Biochemist: The target is a predicted transcriptional regulator from Eubacteriales: MNFDSKIPIYLQLHNHFQKLILSGELAPGMPIPSFRKIASEAQVNTNTVQRAMISLVHEGLVGKETGKGYSVIKDQEKIMYRRQELVQYTTKQFLHAMKALGYDRQQIIEVVFQYSNDNSDYGFENRIPTKGKLAER

The starting nanobody, numbered sequentially, is: DVQLVESGGGLVQPGGSLRLSCAASESISILYSMAWYRQGPGEQRELVAVILPFGTTDYADSVKGRFTISRDNAKNMVYLLMSNLRPEDTAVYYCNRRRSNPWGQGTQVTVSS

This is the structural model for those sequences.
Amino acid sequence: MNFDSKIPIYLQLHNHFQKLILSGELAPGMPIPSFRKIASEAQVNTNTVQRAMISLVHEGLVGKETGKGYSVIKDQEKIMYRRQELVQYTTKQFLHAMKALGYDRQQIIEVVFQYSNDNSDYGFENRIPTKGKLAER
Amino acid sequence: DVQLVESGGGLVQPGGSLRLSCAASESISILYSMAWYRQGPGEQRELVAVILPFGTTDYADSVKGRFTISRDNAKNMVYLLMSNLRPEDTAVYYCNRRRSNPWGQGTQVTVSS
């Protein structure tokens, strides 16, 4: 992986795995590979990987069972709720920054329309059904 | 950002096979998803195949059983083996690391008699 030198490596690993879980690329209940394997692939020490995984446990996205390795949590509702929280937080931060630059609502919409031309990579809705509803396909 | 160069496209008859290649400018770790997309004339780009972190694969229903995605991390390569090609597979094919990466030029696949 290419790491930003301005950000702690363990936090970048945390954010990477967080996005994989929240996007559904790592499915609910999926086993996490050994810390040694991840450390080799990311070219970091195993203590850095361990710190990232512990922080994912504290966030509630990764679980550990005694005598077993780490895995993505099985509770799809928790994953969807956490995803919604991150979307809301990120949207608020974006709007705040744009308003600080003097953009009004209509100007923000126009900028988003102008720059949001990706039509193909919308994520994992097919893999994480909502409670009381079937996921659309 | 990773630079991606697609190759291996061409003109092929229905029922034929092609192997597409994607060369990356940087290491493609098993920590990333890699995917093939395609875009037909006047159509939106669609996801065709994905290789998820740590090797799980998935495919669009229209290509299941005919297409195989793979990667060689030592060579920084991603492949799409296409078999039993049909005219509706005609498109420009793109590889990409999912999320937040620029598109390459793609490689044209044309399936016609």

Structural biologist: Every structure and binding effect here is computed, not measured.

Biochemist: What do p.Ile30Thr in CDR1 and p.Asn101Asp in CDR3 do?

Structural biologist: Together they are predicted to improve binding, giving a new incumbent. Ile30 only rests against target Glu41, whereas Thr30 also hydrogen-bonds to it, as suits a hydroxyl beside a carboxylate. Position 101 has no steady contact either way. The pose also shifts, bringing binder Ser29 to target Met1 and binder Tyr37 to target Asp121, so the credit is hard to assign.

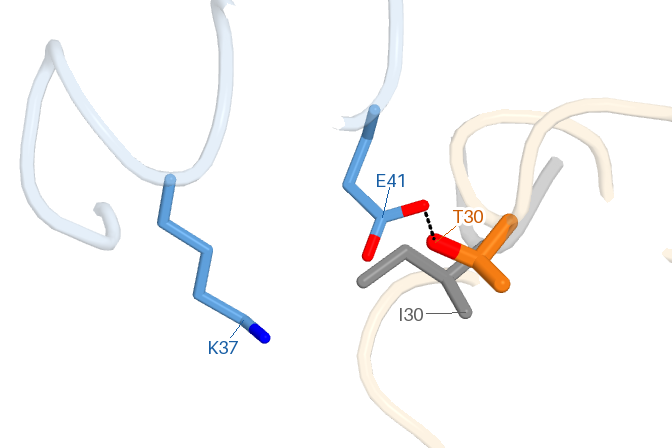
The p.Ile30Thr site with target Lys37 and Glu41, showing the old side chain gray, the new orange and target residues blue. Throughout, dashed lines are the polar contacts of just the one model drawn; the description keeps to bonds found in a majority of the models.

Biochemist: And p.Phe54Tyr in CDR2, with p.Asp101Gly?

Structural biologist: That design is far inferior by the score and cannot be placed reliably. Phe54 lies among target Phe17, Leu26 and Pro33, a greasy patch that may not welcome a hydroxyl, though Gly101 could contribute.

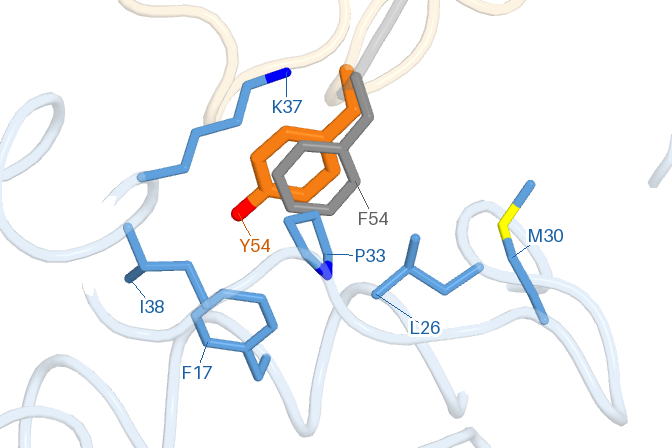
The p.Phe54Tyr site with target Phe17, Leu26, Met30 and Pro33.

Biochemist: What about p.Leu52Tyr and p.Tyr59Asp, both in CDR2?

Structural biologist: The pair is superior by the score and is carried forward. Tyr52 keeps leucine's contact with target Glu25 and reaches Glu125 with a hydrogen bond, plausibly helped by its length and polar tip. Position 59 only grazes target Phe124 before and after, and loses a faint contact with Arg127.

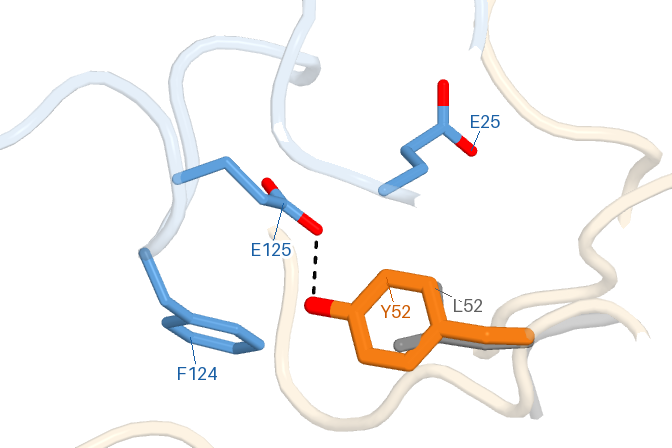
The p.Leu52Tyr site with target Glu25, Phe124 and Glu125.

Biochemist: How do p.Leu31His in CDR1 and p.Arg98Lys in CDR3 fare?

Structural biologist: They are predicted to impair binding severely, leaving no dependable pose. Leu31 nestles against target Met1, Glu41 and Ala42, with a backbone hydrogen bond to His16; histidine may be too polar there. Arg98 forms salt bridges with target Asp121 and Glu125, and lysine keeps the charge but changes the geometry.

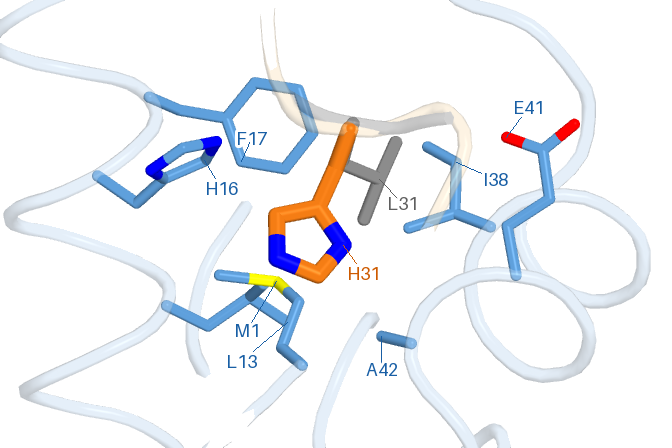
The p.Leu31His variant laid onto the incumbent's pose, with target Met1, His16, Glu41 and Ala42.

Biochemist: And p.Leu31Gly with p.Arg98Leu?

Structural biologist: Again far inferior by the score, with the placement uncertain. Glycine removes the side chain that fills the Leu31 site, and leucine cannot form Arg98's salt bridges. Either loss could matter.

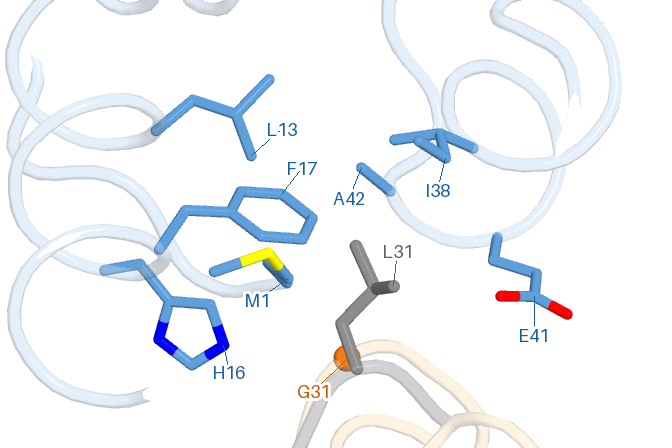
The p.Leu31Gly variant laid onto the incumbent's pose, with target Met1, His16, Glu41 and Ala42.

Biochemist: What follows from p.Leu31Tyr and p.Asp59Pro?

Structural biologist: They are predicted to impair binding greatly, and no convincing complex emerges. Arg98 is untouched this time, which strengthens the suspicion that the site near target Met1 prefers leucine's shape. Still, proline at peripheral position 59 could distort the binder's backbone.

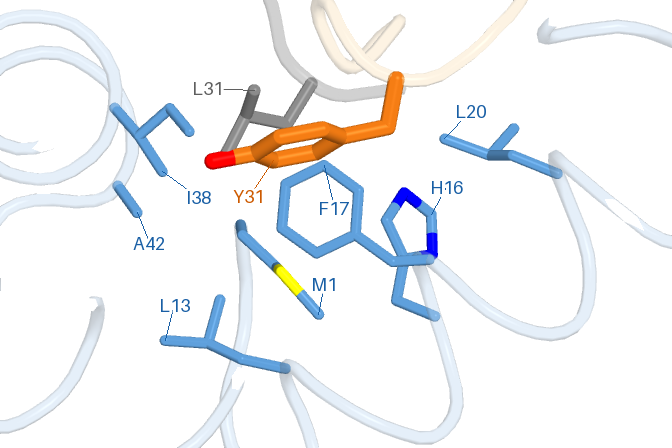
The p.Leu31Tyr site with target Met1, Leu13, His16 and Ala42.

Biochemist: Then p.Phe54Ser with p.Asp59Tyr?

Structural biologist: The design is inferior by the score. In the incumbent, Phe54 spans target Phe17, Leu26, Met30, Pro33 and Ile38; serine merely brushes Met30. Tyr59 grazes target Phe124 just as aspartate does, so lost hydrophobic burial is the likelier cause, although CDR1 contacts also rearrange.

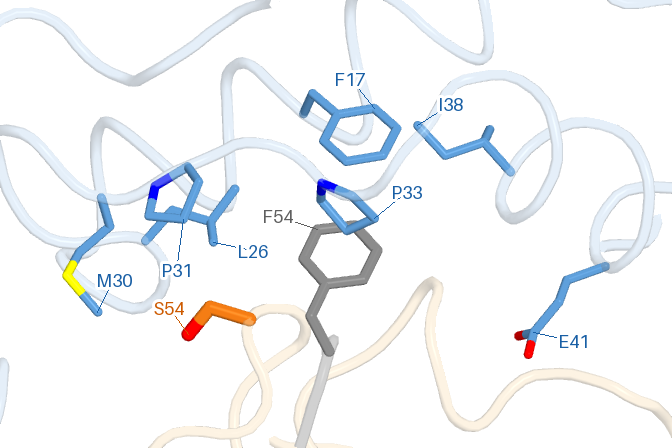
The p.Phe54Ser site with target Phe17, Leu26, Met30, Pro33 and Ile38.

Biochemist: What of p.Tyr32Gln and p.Ser33Asn in CDR1?

Structural biologist: These are predicted to impair binding sharply. Tyr32 leans on target Met1 and His16, while glutamine only skims His16. Asn33 retains serine's hydrogen bond to target Glu25, and binder Arg99 gains a salt bridge with target Glu125, so the contacts hardly explain so large a drop.

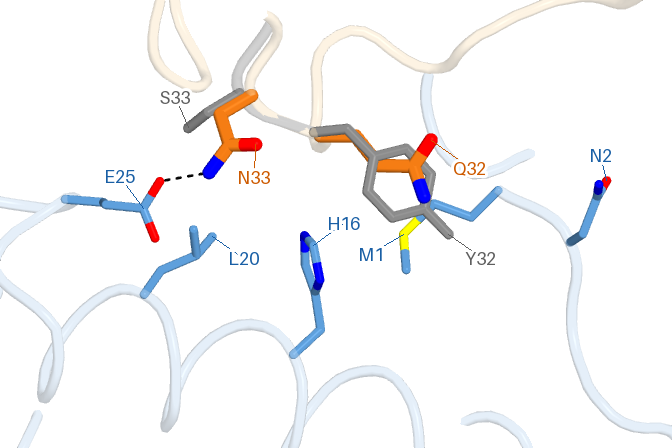
The p.Tyr32Gln and p.Ser33Asn sites with target Met1, His16 and Glu25.

Biochemist: And p.Ser33Asp with p.Val50Ile in CDR2?

Structural biologist: By the score it is far inferior, without a trustworthy pose. Aspartate puts a negative charge where serine bonds to target Glu25, which probably repels it. Isoleucine also adds bulk where Val50 meets target Phe124.

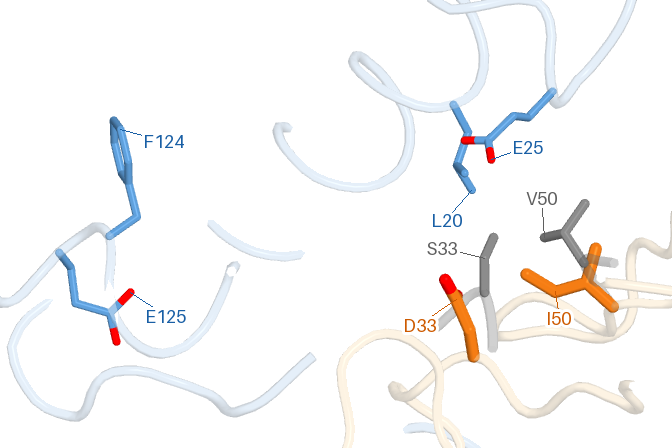
The p.Ser33Asp and p.Val50Ile sites with target Glu25 and Phe124.

Biochemist: How about p.Ser29Asn in CDR1 and p.Pro53Ile in CDR2?

Structural biologist: The combination is predicted to impair binding heavily, and its docking is unresolved. Ser29 touches target Met1 and hydrogen-bonds to the Glu41 backbone, while Pro53 sits against target Leu20. A larger residue may disturb the first site, and losing proline may loosen the loop carrying Phe54.

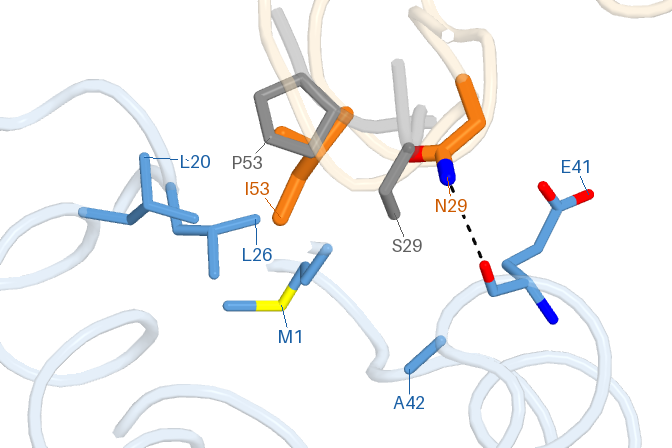
The p.Pro53Ile and p.Ser29Asn sites with target Met1, Leu20 and Glu41.

Biochemist: What happens with p.Tyr32Ile and p.Arg98Tyr?

Structural biologist: This design is superior by the score and becomes the incumbent. Tyr98 gives up arginine's salt bridges, instead lying against target Glu25 and Gly123 and hydrogen-bonding to the Phe124 backbone. Ile32 loses target Met1 and only skims His16. Elsewhere, binder Leu31, Leu47 and Tyr52 gain target Phe17, Gly123 and Arg127 respectively, while hydrogen bonds to target Asp121 and Glu125 disappear. Closer packing may outweigh those losses; evidently neither Arg98 nor Tyr32 is indispensable.

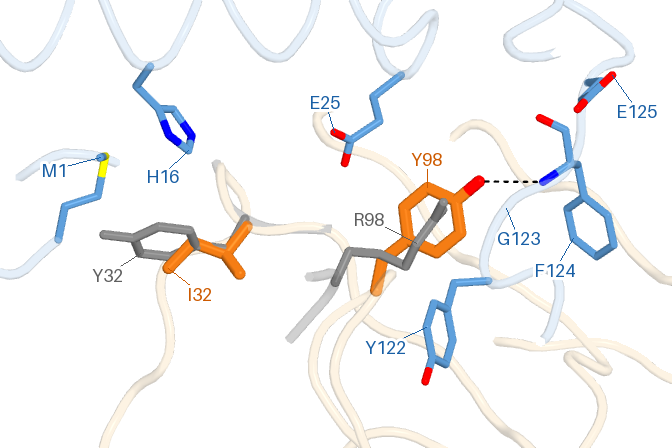
The p.Arg98Tyr and p.Tyr32Ile sites with target His16, Glu25, Gly123 and Phe124.

Biochemist: And p.Leu31Arg with p.Ser33Leu?

Structural biologist: They are predicted to impair binding drastically, with no credible pose. Arginine brings charge into Leu31's largely nonpolar site, now including target Phe17, and Leu33's side chain cannot replace serine's hydrogen bond to target Glu25. Both plausibly hurt.

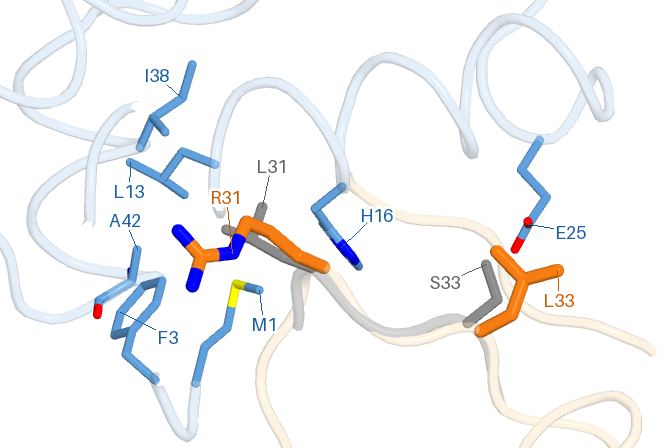
The p.Leu31Arg and p.Ser33Leu variant laid onto the incumbent's pose, with target Met1, His16 and Glu25.

Biochemist: What do p.Ser29Trp and p.Phe54Met do?

Structural biologist: The result is far inferior by the score. Trp29 spreads across target Met1, Leu13, His16, Ile38, Glu41 and Ala42, but binder Leu31 loses Met1 and Ala42, suggesting competition for one site. Met54 retains only target Met30 and Pro33 from phenylalanine's patch. Binder Asp101 also approaches the like-charged target Asp121.

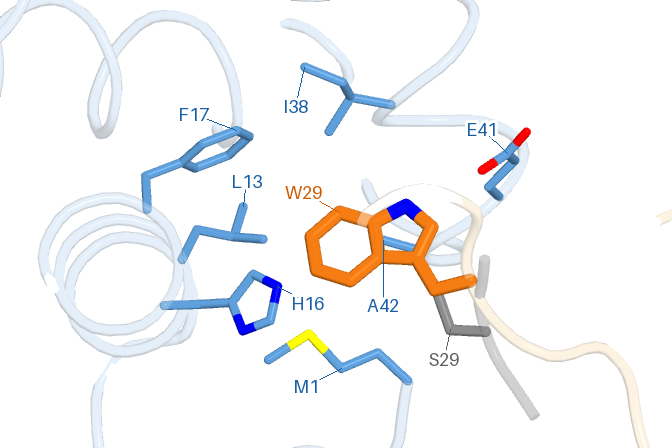
The p.Ser29Trp site with target Met1, Leu13, His16, Ile38, Glu41 and Ala42.

Biochemist: And p.Thr30Arg with p.Tyr98Phe?

Structural biologist: They are about level by the score, so the incumbent stays. Arg30 touches target Glu41 without threonine's hydrogen bond. Phe98 keeps target Glu25 but loses Gly123 and the bond to Phe124. New backbone hydrogen bonds from binder Arg45 and Leu47 to target Asp121 may compensate.

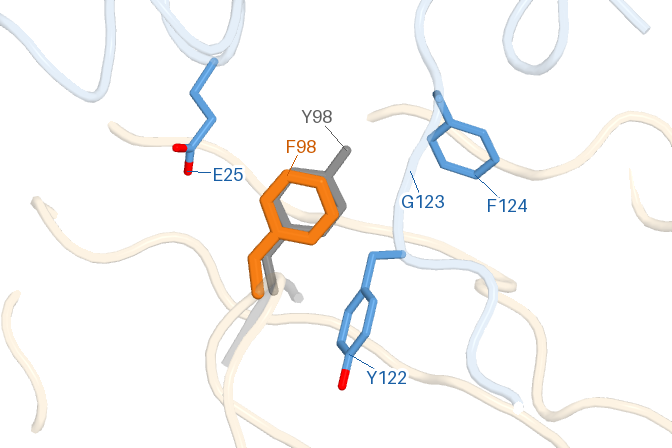
The p.Tyr98Phe site with target Glu25, Gly123 and Phe124.

Biochemist: What about p.Ser29Arg with p.Asp58Asn in CDR2?

Structural biologist: That pair is predicted to impair binding. Arg29 loses serine's hold on target Met1 and the Glu41 backbone, only grazing Glu41 and Gln43. Asn58 still meets target Phe124 but lacks aspartate's hydrogen bond to Asn126 and salt bridge with Arg127. New hydrogen bonds to target Glu125 apparently do not make up the difference.

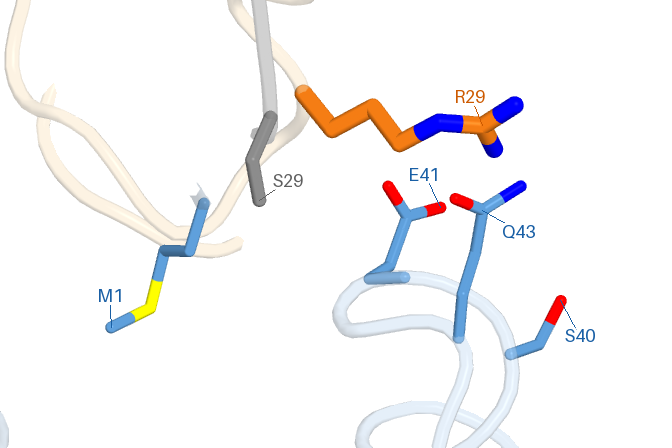
The p.Ser29Arg site with target Met1, Glu41 and Gln43.

Biochemist: Which design is best overall?

Structural biologist: The one carrying p.Ile30Thr, p.Tyr32Ile, p.Leu52Tyr, p.Tyr59Asp, p.Arg98Tyr and p.Asn101Asp. It is far superior to the start by the score, with a moderately confident predicted interface: DVQLVESGGGLVQPGGSLRLSCAASESISTLISMAWYRQGPGEQRELVAVIYPFGTTDDADSVKGRFTISRDNAKNMVYLLMSNLRPEDTAVYYCNRYRSDPWGQGTQVTVSS

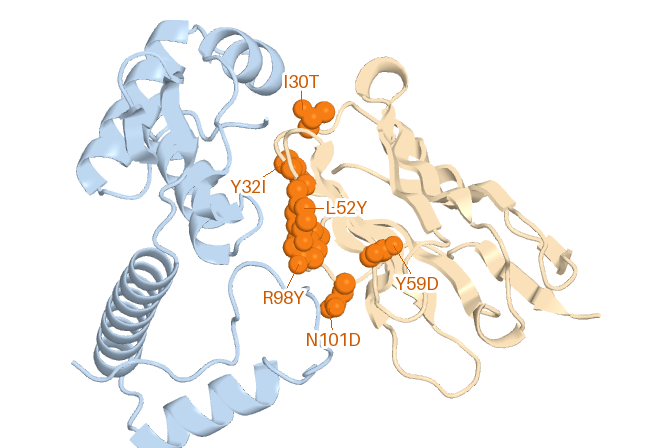
The final complex, target pale blue and binder pale orange, with side chains that differ from the start as orange spheres.

Biochemist: So what does this target want from a binder?

Structural biologist: The predictions favor two hydrophobic anchors: Leu31 by target Met1, Phe17 and Ala42, and Phe54 in the patch of target Phe17, Leu26, Met30, Pro33 and Ile38, with binder Pro53 alongside. They favor small hydroxyl residues at 29 and 33, bonding to target Glu41 and Glu25. Threonine suits 30, though that position seems more tolerant.

Around the target's Gly123 to Arg127 stretch, they favor tyrosine at 52, an aromatic ring at 98, Val50 against target Phe124, and negative Asp58 facing target Arg127. They disfavor replacing either anchor, enlarging 29 or 33, putting an acid at 33 beside target Glu25, or neutralizing 58. Since the mutations all come in pairs, each single-position preference remains an inference.